The target was thioredoxin H-type from Morella rubra.

Target sequence: MGVIVVSTEKAWKEQLQRAKSAKTPTLVEFFCHSWGSASSDAVPVVAELASKYADATFLKVNLDVDVLMAVAEEWAVTATPSFFFLKEGNIVAKVAGSEATKLREAADKHLLVPGISRRYNVIRSHN

Starting nanobody, numbered sequentially along the chain: QVQLVESGGGSVQAGGSLRLSCAASGYTSRIRSMGWFRQAPGKEREGVAALFVSNTYTYYADSVKGRFTVSLDNAKNTVYLQMNSLKPEDTALYYCAAKLKSKDRDDPDRGELYWGQGTQVTVSA

Backbone model:
């Protein structure tokens, strides 16, 4: 499952509800297309994680859209990229900036889908 | 309808500092964000730094983080770019830009970007 770019309020609400109902662990990245966030160092790391955690939901939220900036303000985002890990609609972790080691560690902890226990044991040996 | 006037460009030796200013006029209550782009000869225009008027959110290109600071004087509708520890690769024509608020909640874009005429920054080795 790839990274879903969210550019409307409707898509935002639908993706959050889908992930909450399915109890799918979710990574939300806030980015700003117009001012050059697309060339961030985080892009290759997020692609790697989306491939590794194919059963998790990956959302990339464009802050050029005013209503989505209001969501970012509610979540106290002050810079991009910023990453939030969600489980069942709740924020369980935050990583500010594009620090790859912290992002990978948080993903290894929070993006495992129930029923992938053998994969969790392998991840334990790396982090 | 938004007009942007840049100032503060010039020549400086590597390691030096410059401060760019951009005064906005006309329909300034419609401005969502302001910031700076730059274009070096033979290169594409790139975003440098920006801020959003209604909150403290900022953006910085990776190449300028820690060296450049964007700030806003709301009373003057003026955005600043403080450029420290300048390098020859910072040599470029610097453009102020302003993005207006979108009226369409479902438009994934974008107020239009308005551009200043640019101010030259030259950093010699």
């Amino acid at each position: 499952m790839g990274v879903i770019v969210v550019s409307t309020e409707k898509a935002w609400k639908e993706q959050l509800q889908r992930a909450k109902s399915a109890k799918t662990p979710t990574l939300v990245e806030f980015f700003c297309h117009s001012w050059g966030s697309a060339s961030s160092d985080a892009v290759p790391v997020v692609a790697e994680l989306a491939s590794k955690y194919a059963d998790a939901t990956f959302l990339k939220v464009n802050l050029d859209v005013d209503v989505l900036m209001a969501v970012a303000e509610e979540w106290a985002v002050t810079a991009t990229p910023s990453f939030f890990f969600l489980k069942e609609g709740n924020i369980v972790a935050k990583v500010a900036g594009s620090e790859a080691t912290k992002l990978r560690e948080a993903a290894d902890k929070h993006l495992l889908v129930p029923g992938i226990s053998r994969r969790y044991n392998v991840i334990r040996s790396h982090n | 309808q938004v007009q942007l006037v840049e100032s503060g460009g010039g020549s400086v030796q590597a390691g030096g500092s410059l401060r760019l200013s951009c005064a906005a006029s006309g329909y300034t209550s419609r401005i969502r964000s302001m910031g700076w782009f730059r274009q070096a000869p033979g290169k594409e225009r790139e975003g440098v730094a920006a801020l959003f008027v209604s909150n403290t959110y900022t953006y910085y290109a990776d190449s300028v983080k820690g060296r450049f600071t964007v700030s806003l004087d709301n009373a003057k509708n003026t955005v600043y770019l403080q450029m420290n520890s300048l390098k020859p690769e910072d040599t470029a024509l610097y453009y102020c830009a302003a993005k207006l608020k979108s009226k369409d909640r479902d438009d994934p874009d974008r107020g239009e970007l308005y551009w200043g005429q640019g101010t030259q920054v030259t950093v010699s080795a």

All structures and binding outcomes described here were predicted by computer, and none was measured.

## Round 1: Ser33

Changing the binder's serine 33 to phenylalanine gave a far poorer predicted binder than the starting design, which remained the incumbent. In CDR1, the first binding loop, Ser33 had packed against the target's Trp35 and hydrogen-bonded to it. The variant could not be placed reliably on the target. Phenylalanine lacks a hydroxyl and is much larger, so it probably both lost the bond and crowded the tryptophan.

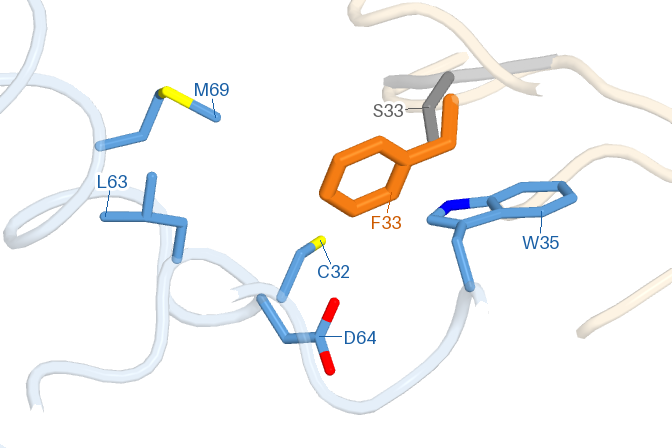
Serine 33 to phenylalanine, laid onto the earlier pose near target Cys32 and Trp35, with the old side chain gray, the new one orange and target residues blue. In every panel, a dashed line is a polar contact in that particular model; the description keeps to bonds found in a majority of the models.

## Round 2: Gly35 and Tyr59

Two replacements, glycine 35 to phenylalanine and tyrosine 59 to phenylalanine, together ranked worse than the incumbent. The binder's Gly35 (CDR1) had only grazed the target's Trp35. Tyr59 (CDR2) had packed on target Trp35 and Gly36 and hydrogen-bonded to the tryptophan's backbone. The new pose was uncertain, and either the added bulk or the missing hydroxyl could have been responsible.

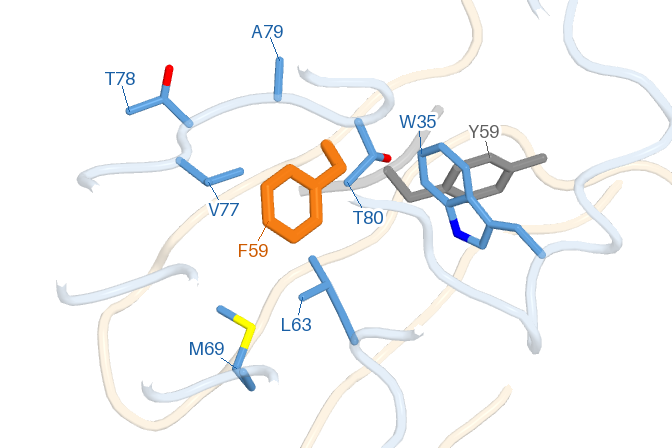
Tyrosine 59 to phenylalanine, with target residues including Trp35, Thr78 and Thr80.

## Round 3: Tyr57

Predicted binding was much weaker after replacement of tyrosine 57 with arginine. This CDR2 tyrosine had rested on the target's Met69, Thr78, Ala79 and Thr80, with a hydrogen bond to Thr80. No dependable pose emerged with arginine, whose charge was probably ill suited to this uncharged, partly hydrophobic patch.

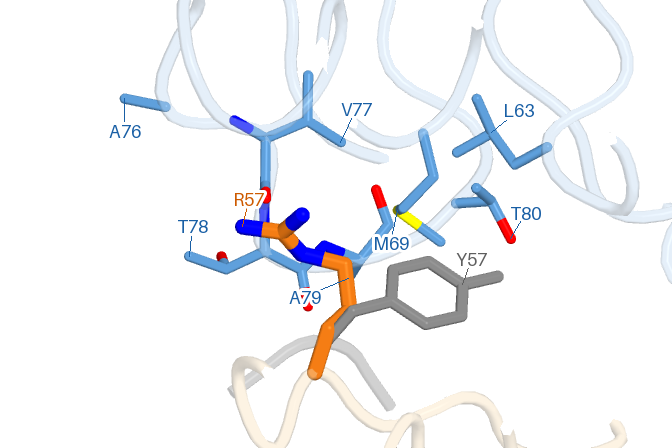
Tyrosine 57 to arginine, laid onto the earlier pose beside target Met69 and Thr78 to Thr80.

## Round 4: Met34

The replacement of methionine 34 with isoleucine was computed to be unfavorable. The binder's Met34 (CDR1) had made only marginal contact with target Trp35, so the contacts did not explain the result or the variant's uncertain pose. A branched side chain may have altered the packing that supported the loop.

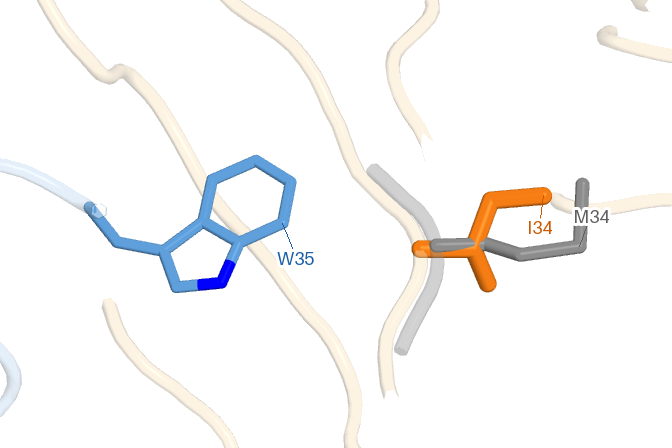
Methionine 34 to isoleucine, shown with target Trp35.

## Round 5: Ala50

Changing alanine 50 to isoleucine made the design rank far worse. Ala50 (CDR2) had packed against target Trp35, as had the binder's Ser33, Phe37, Tyr59, Ala97 and Leu113, together forming a pocket. The variant had no well-defined binding mode. Although isoleucine is also hydrophobic, it probably occupied space that the tryptophan needed.

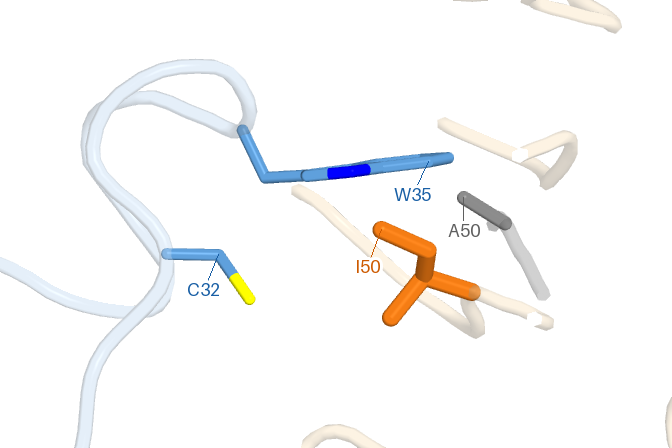
Alanine 50 to isoleucine, with target Cys32 and Trp35.

## Round 6: Arg32 and Phe52

Combining arginine 32 to histidine with phenylalanine 52 to tryptophan produced a poorer predicted binder. Arg32 (CDR1) had formed a salt bridge with target Asp66, packed on Asp64 and Asp66, and hydrogen-bonded to the backbone of Leu63 and Asp64. Phe52 (CDR2) had packed on target Cys32 and Met69. Histidine is shorter than arginine and mostly neutral, while tryptophan needs more room than phenylalanine. The variant's placement was unreliable, and the two effects could not be separated.

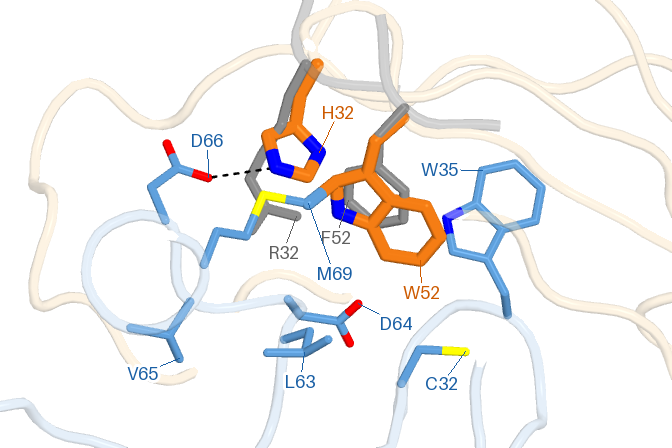
Arginine 32 to histidine and phenylalanine 52 to tryptophan, near target Cys32, Asp64, Asp66 and Met69.

## Round 7: Pro108

With proline 108 changed to serine, predicted binding was essentially unchanged, and the incumbent was kept. This CDR3 proline had brushed the target's Ser7, Asn62, Asp64 and Val65, whereas serine made no consistent contact. Such peripheral contacts apparently contributed little.

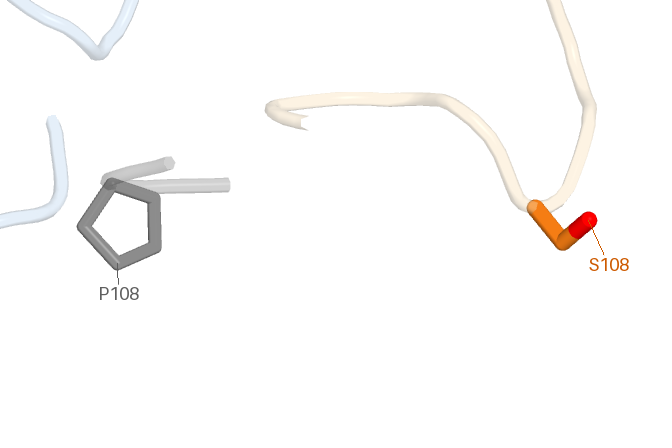
Proline 108 to serine, with the old binder laid onto the new pose and no target residue near enough to draw.

## Round 8: Tyr59 and Lys99

The pairing of tyrosine 59 to leucine with lysine 99 to asparagine ranked worse. Leucine removed the ring and hydroxyl with which Tyr59 had met target Trp35 and Gly36. Lys99 (CDR3) had hydrogen-bonded to target Ser34 and formed a salt bridge with Asp64, which neutral asparagine cannot do. With the new pose in doubt, neither replacement could be singled out.

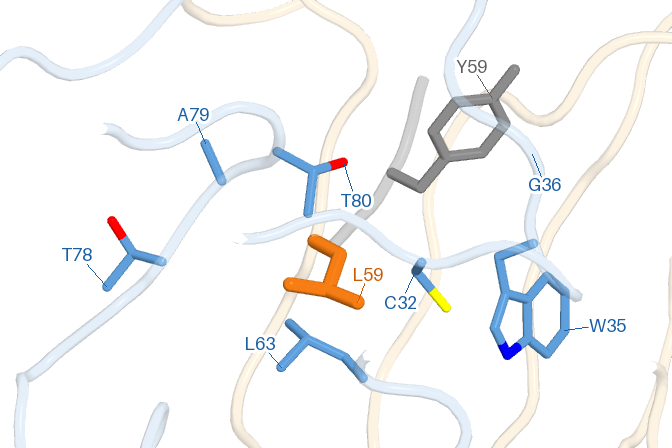
Tyrosine 59 to leucine, with target residues including Trp35, Gly36 and Thr80.

## Round 9: Tyr59

On its own, tyrosine 59 to arginine was computed to be strongly unfavorable, and it left the complex poorly defined. Arginine can donate hydrogen bonds, but a flexible, charged chain was probably a poor substitute for a rigid ring against target Trp35 and Gly36. This isolated replacement supported a preference for tyrosine that rounds 2 and 8 could only suggest.

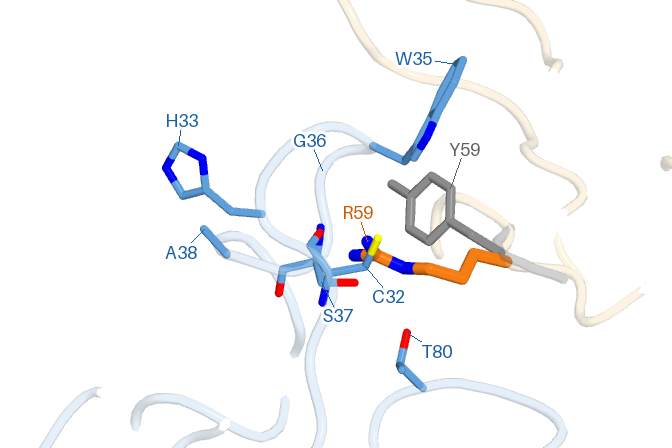
Tyrosine 59 to arginine, laid onto the earlier pose near target Trp35, Gly36 and Ser37.

## Round 10: Arg32

Changing arginine 32 to lysine yielded a much poorer predicted binder. No credible pose was found, even though the positive charge was retained. Arginine's flat guanidinium group donates hydrogen bonds in several directions, and lysine's amine probably could not engage target Asp66 and the backbone of Leu63 and Asp64 at once.

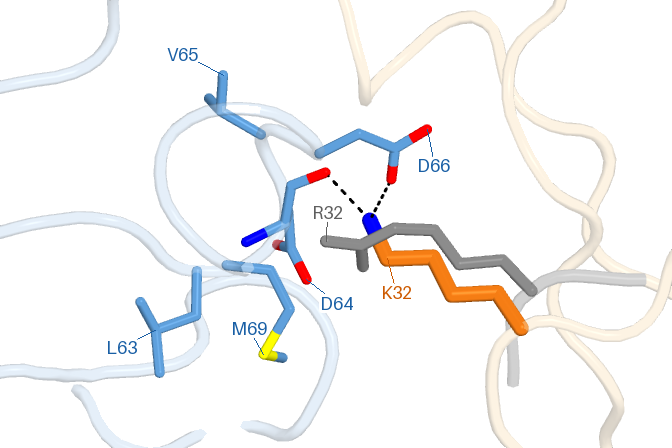
Arginine 32 to lysine, beside target Leu63, Asp64 and Asp66.

## Round 11: Arg32

Predicted binding was weaker when arginine 32 was changed to glycine. This removed the whole side chain that had reached the target's Asp64 and Asp66, and the pose was again unresolved. The contacts did not explain why glycine cost less than lysine, but both results suggested a need for arginine's particular shape.

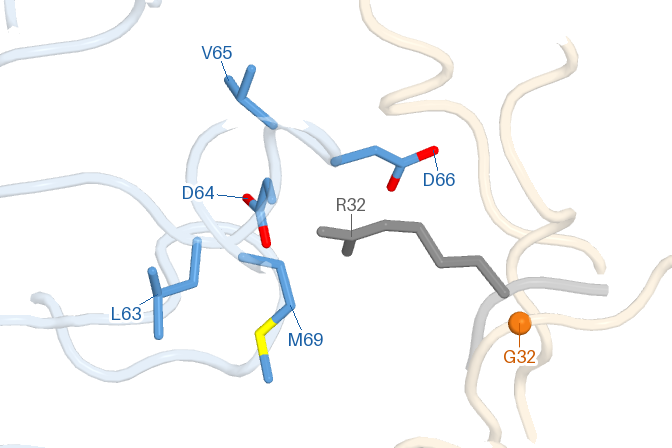
Arginine 32 to glycine, with target Leu63 to Asp66 and Met69.

## Round 12: Thr56 and Arg105

A variant carrying threonine 56 to serine and arginine 105 to valine ranked worse. Thr56 (CDR2) had scarcely met target Thr78, whereas Arg105 (CDR3) had formed a salt bridge with target Glu9 and packed on Val67. Losing that charge pair was a plausible cause, but the variant's contacts were uncertain and an effect of the serine could not be excluded.

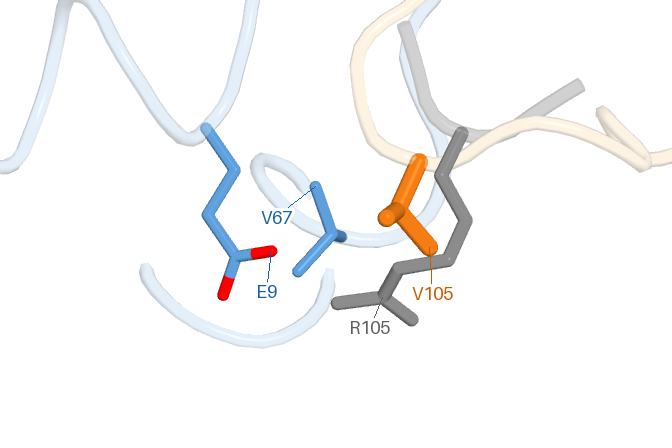
Arginine 105 to valine, with target Glu9 and Val67.

## Round 13: Leu113

Replacing leucine 113 with alanine left predicted binding far weaker. Leu113 (CDR3) had formed part of the pocket around target Trp35, and the variant could not be positioned with confidence. A lone methyl group probably fell short of the tryptophan and left a gap in the hydrophobic lining.

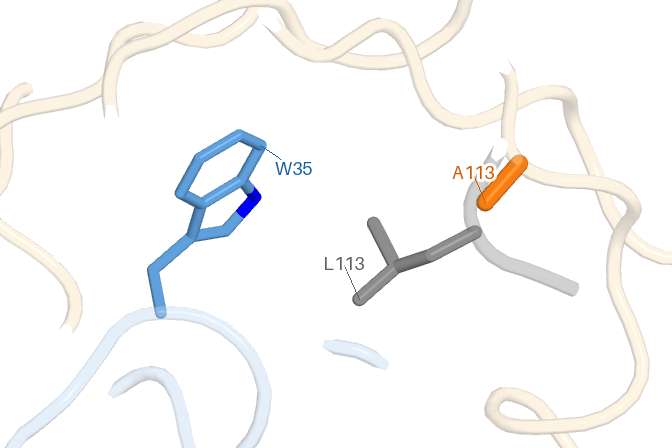
Leucine 113 to alanine, shown with target Trp35.

## Round 14: Arg105

Taken alone, arginine 105 to glycine was computed to be unfavorable. Glycine has no side chain to pair with target Glu9 or cover Val67, and no clear pose resulted. Together with round 12, this suggested that the arginine helped the incumbent, although glycine may also have loosened the loop.

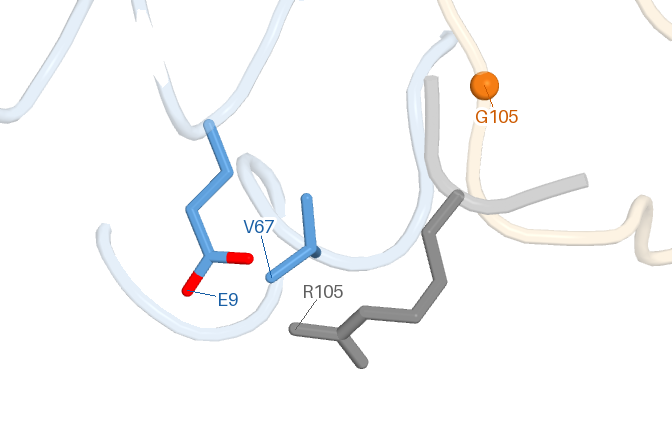
Arginine 105 to glycine, near target Glu9 and Val67.

## Round 15: Leu113

Changing leucine 113 to phenylalanine gave a better predicted binder, which became the incumbent. Leucine had packed on target Trp35 alone, while phenylalanine also reached Ser34. Elsewhere, the binder's Phe52 gained contact with Trp35, Arg32 stopped packing on Asp66, and Lys99 lost its salt bridge with Asp64. Considered alongside alanine in round 13, the result suggested that this side of the pocket benefited from a larger hydrophobic surface.

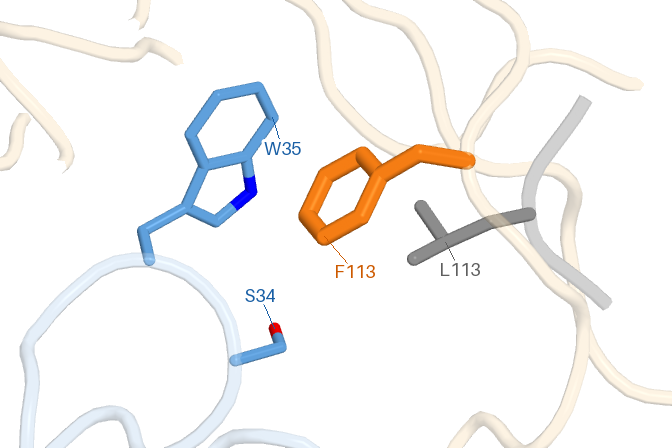
Leucine 113 to phenylalanine, with target Ser34 and Trp35.

## Round 16: Tyr57 and Asp109

Made on the Phe113 incumbent, tyrosine 57 to isoleucine and aspartate 109 to asparagine together ranked far better, and both were kept. Tyr57 had by then packed on target Cys32, Leu63, Met69 and Thr78 to Thr80, and it still hydrogen-bonded to Thr80. Isoleucine covered a narrower patch, Val77 to Ala79. The neighboring binder residue, Thr58, gained hydrogen bonds from its backbone to target Thr80, including a backbone-to-backbone pairing. Packing was lost between binder Phe52 and target Trp35, and between binder Pro108 and target Val65.

A compact hydrophobic residue may have let the two backbones approach more closely, without the charge introduced in round 3. Meanwhile, Asp109 (CDR3) had just touched target Asp64, and asparagine made no lasting contact, so neutralizing it may have relieved repulsion. Neither replacement was tested alone, and the credit could not be divided.

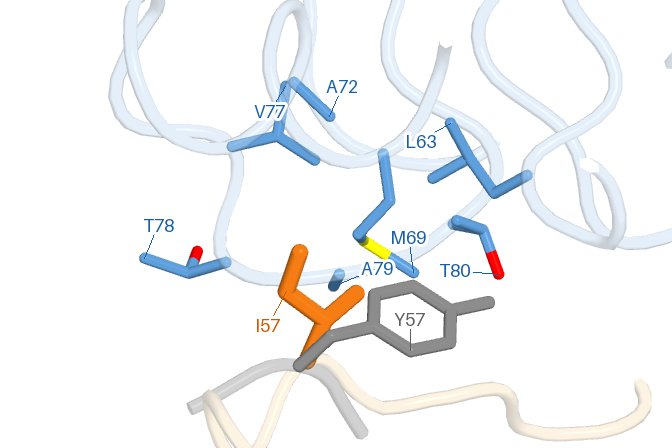
Tyrosine 57 to isoleucine, with target residues including Met69 and Val77 to Thr80.

## What the predictions favored

The best design carried Ile57, Asn109 and Phe113. It ranked far better than the start and had a confidently predicted interface.

Final sequence: QVQLVESGGGSVQAGGSLRLSCAASGYTSRIRSMGWFRQAPGKEREGVAALFVSNTITYYADSVKGRFTVSLDNAKNTVYLQMNSLKPEDTALYYCAAKLKSKDRDDPNRGEFYWGQGTQVTVSA

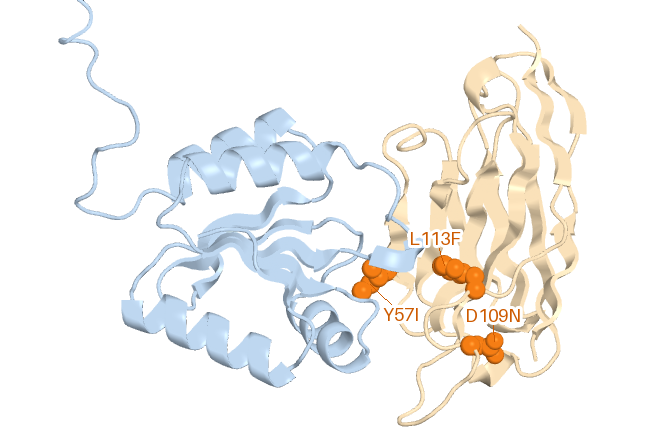
The final complex, with the target pale blue, the binder pale orange and side chains that differ from the start as orange spheres.

Above all, the predictions favored a fitted pocket for the target's Trp35. In the binder, this meant small residues at 33 and 50, with serine supplying a hydrogen bond, a large hydrophobic residue at 113, and tyrosine at 59. Phe37 and Ala97 completed the lining. Tyr59 kept its packing but not its hydrogen bond in the final design, which suggested that the ring mattered in itself.

Around the pocket, they favored arginine at 32 against the target's Leu63, Asp64 and Asp66. They also favored an uncharged, hydrophobic residue at 57, beside the pairing of the Thr58 backbone with target Thr78 and Thr80. Phe52 covered target Cys32 and Met69, and Asn55 hydrogen-bonded to Glu73, though neither was tested alone. Arg105 helped the starting design but was not among the final contacts, and position 108 tolerated serine.

The changes to avoid, according to these predictions, were bulk at 33 or 50, a small residue at 113, arginine at 57 or 59, isoleucine at 34, and the loss of Arg32, even to lysine.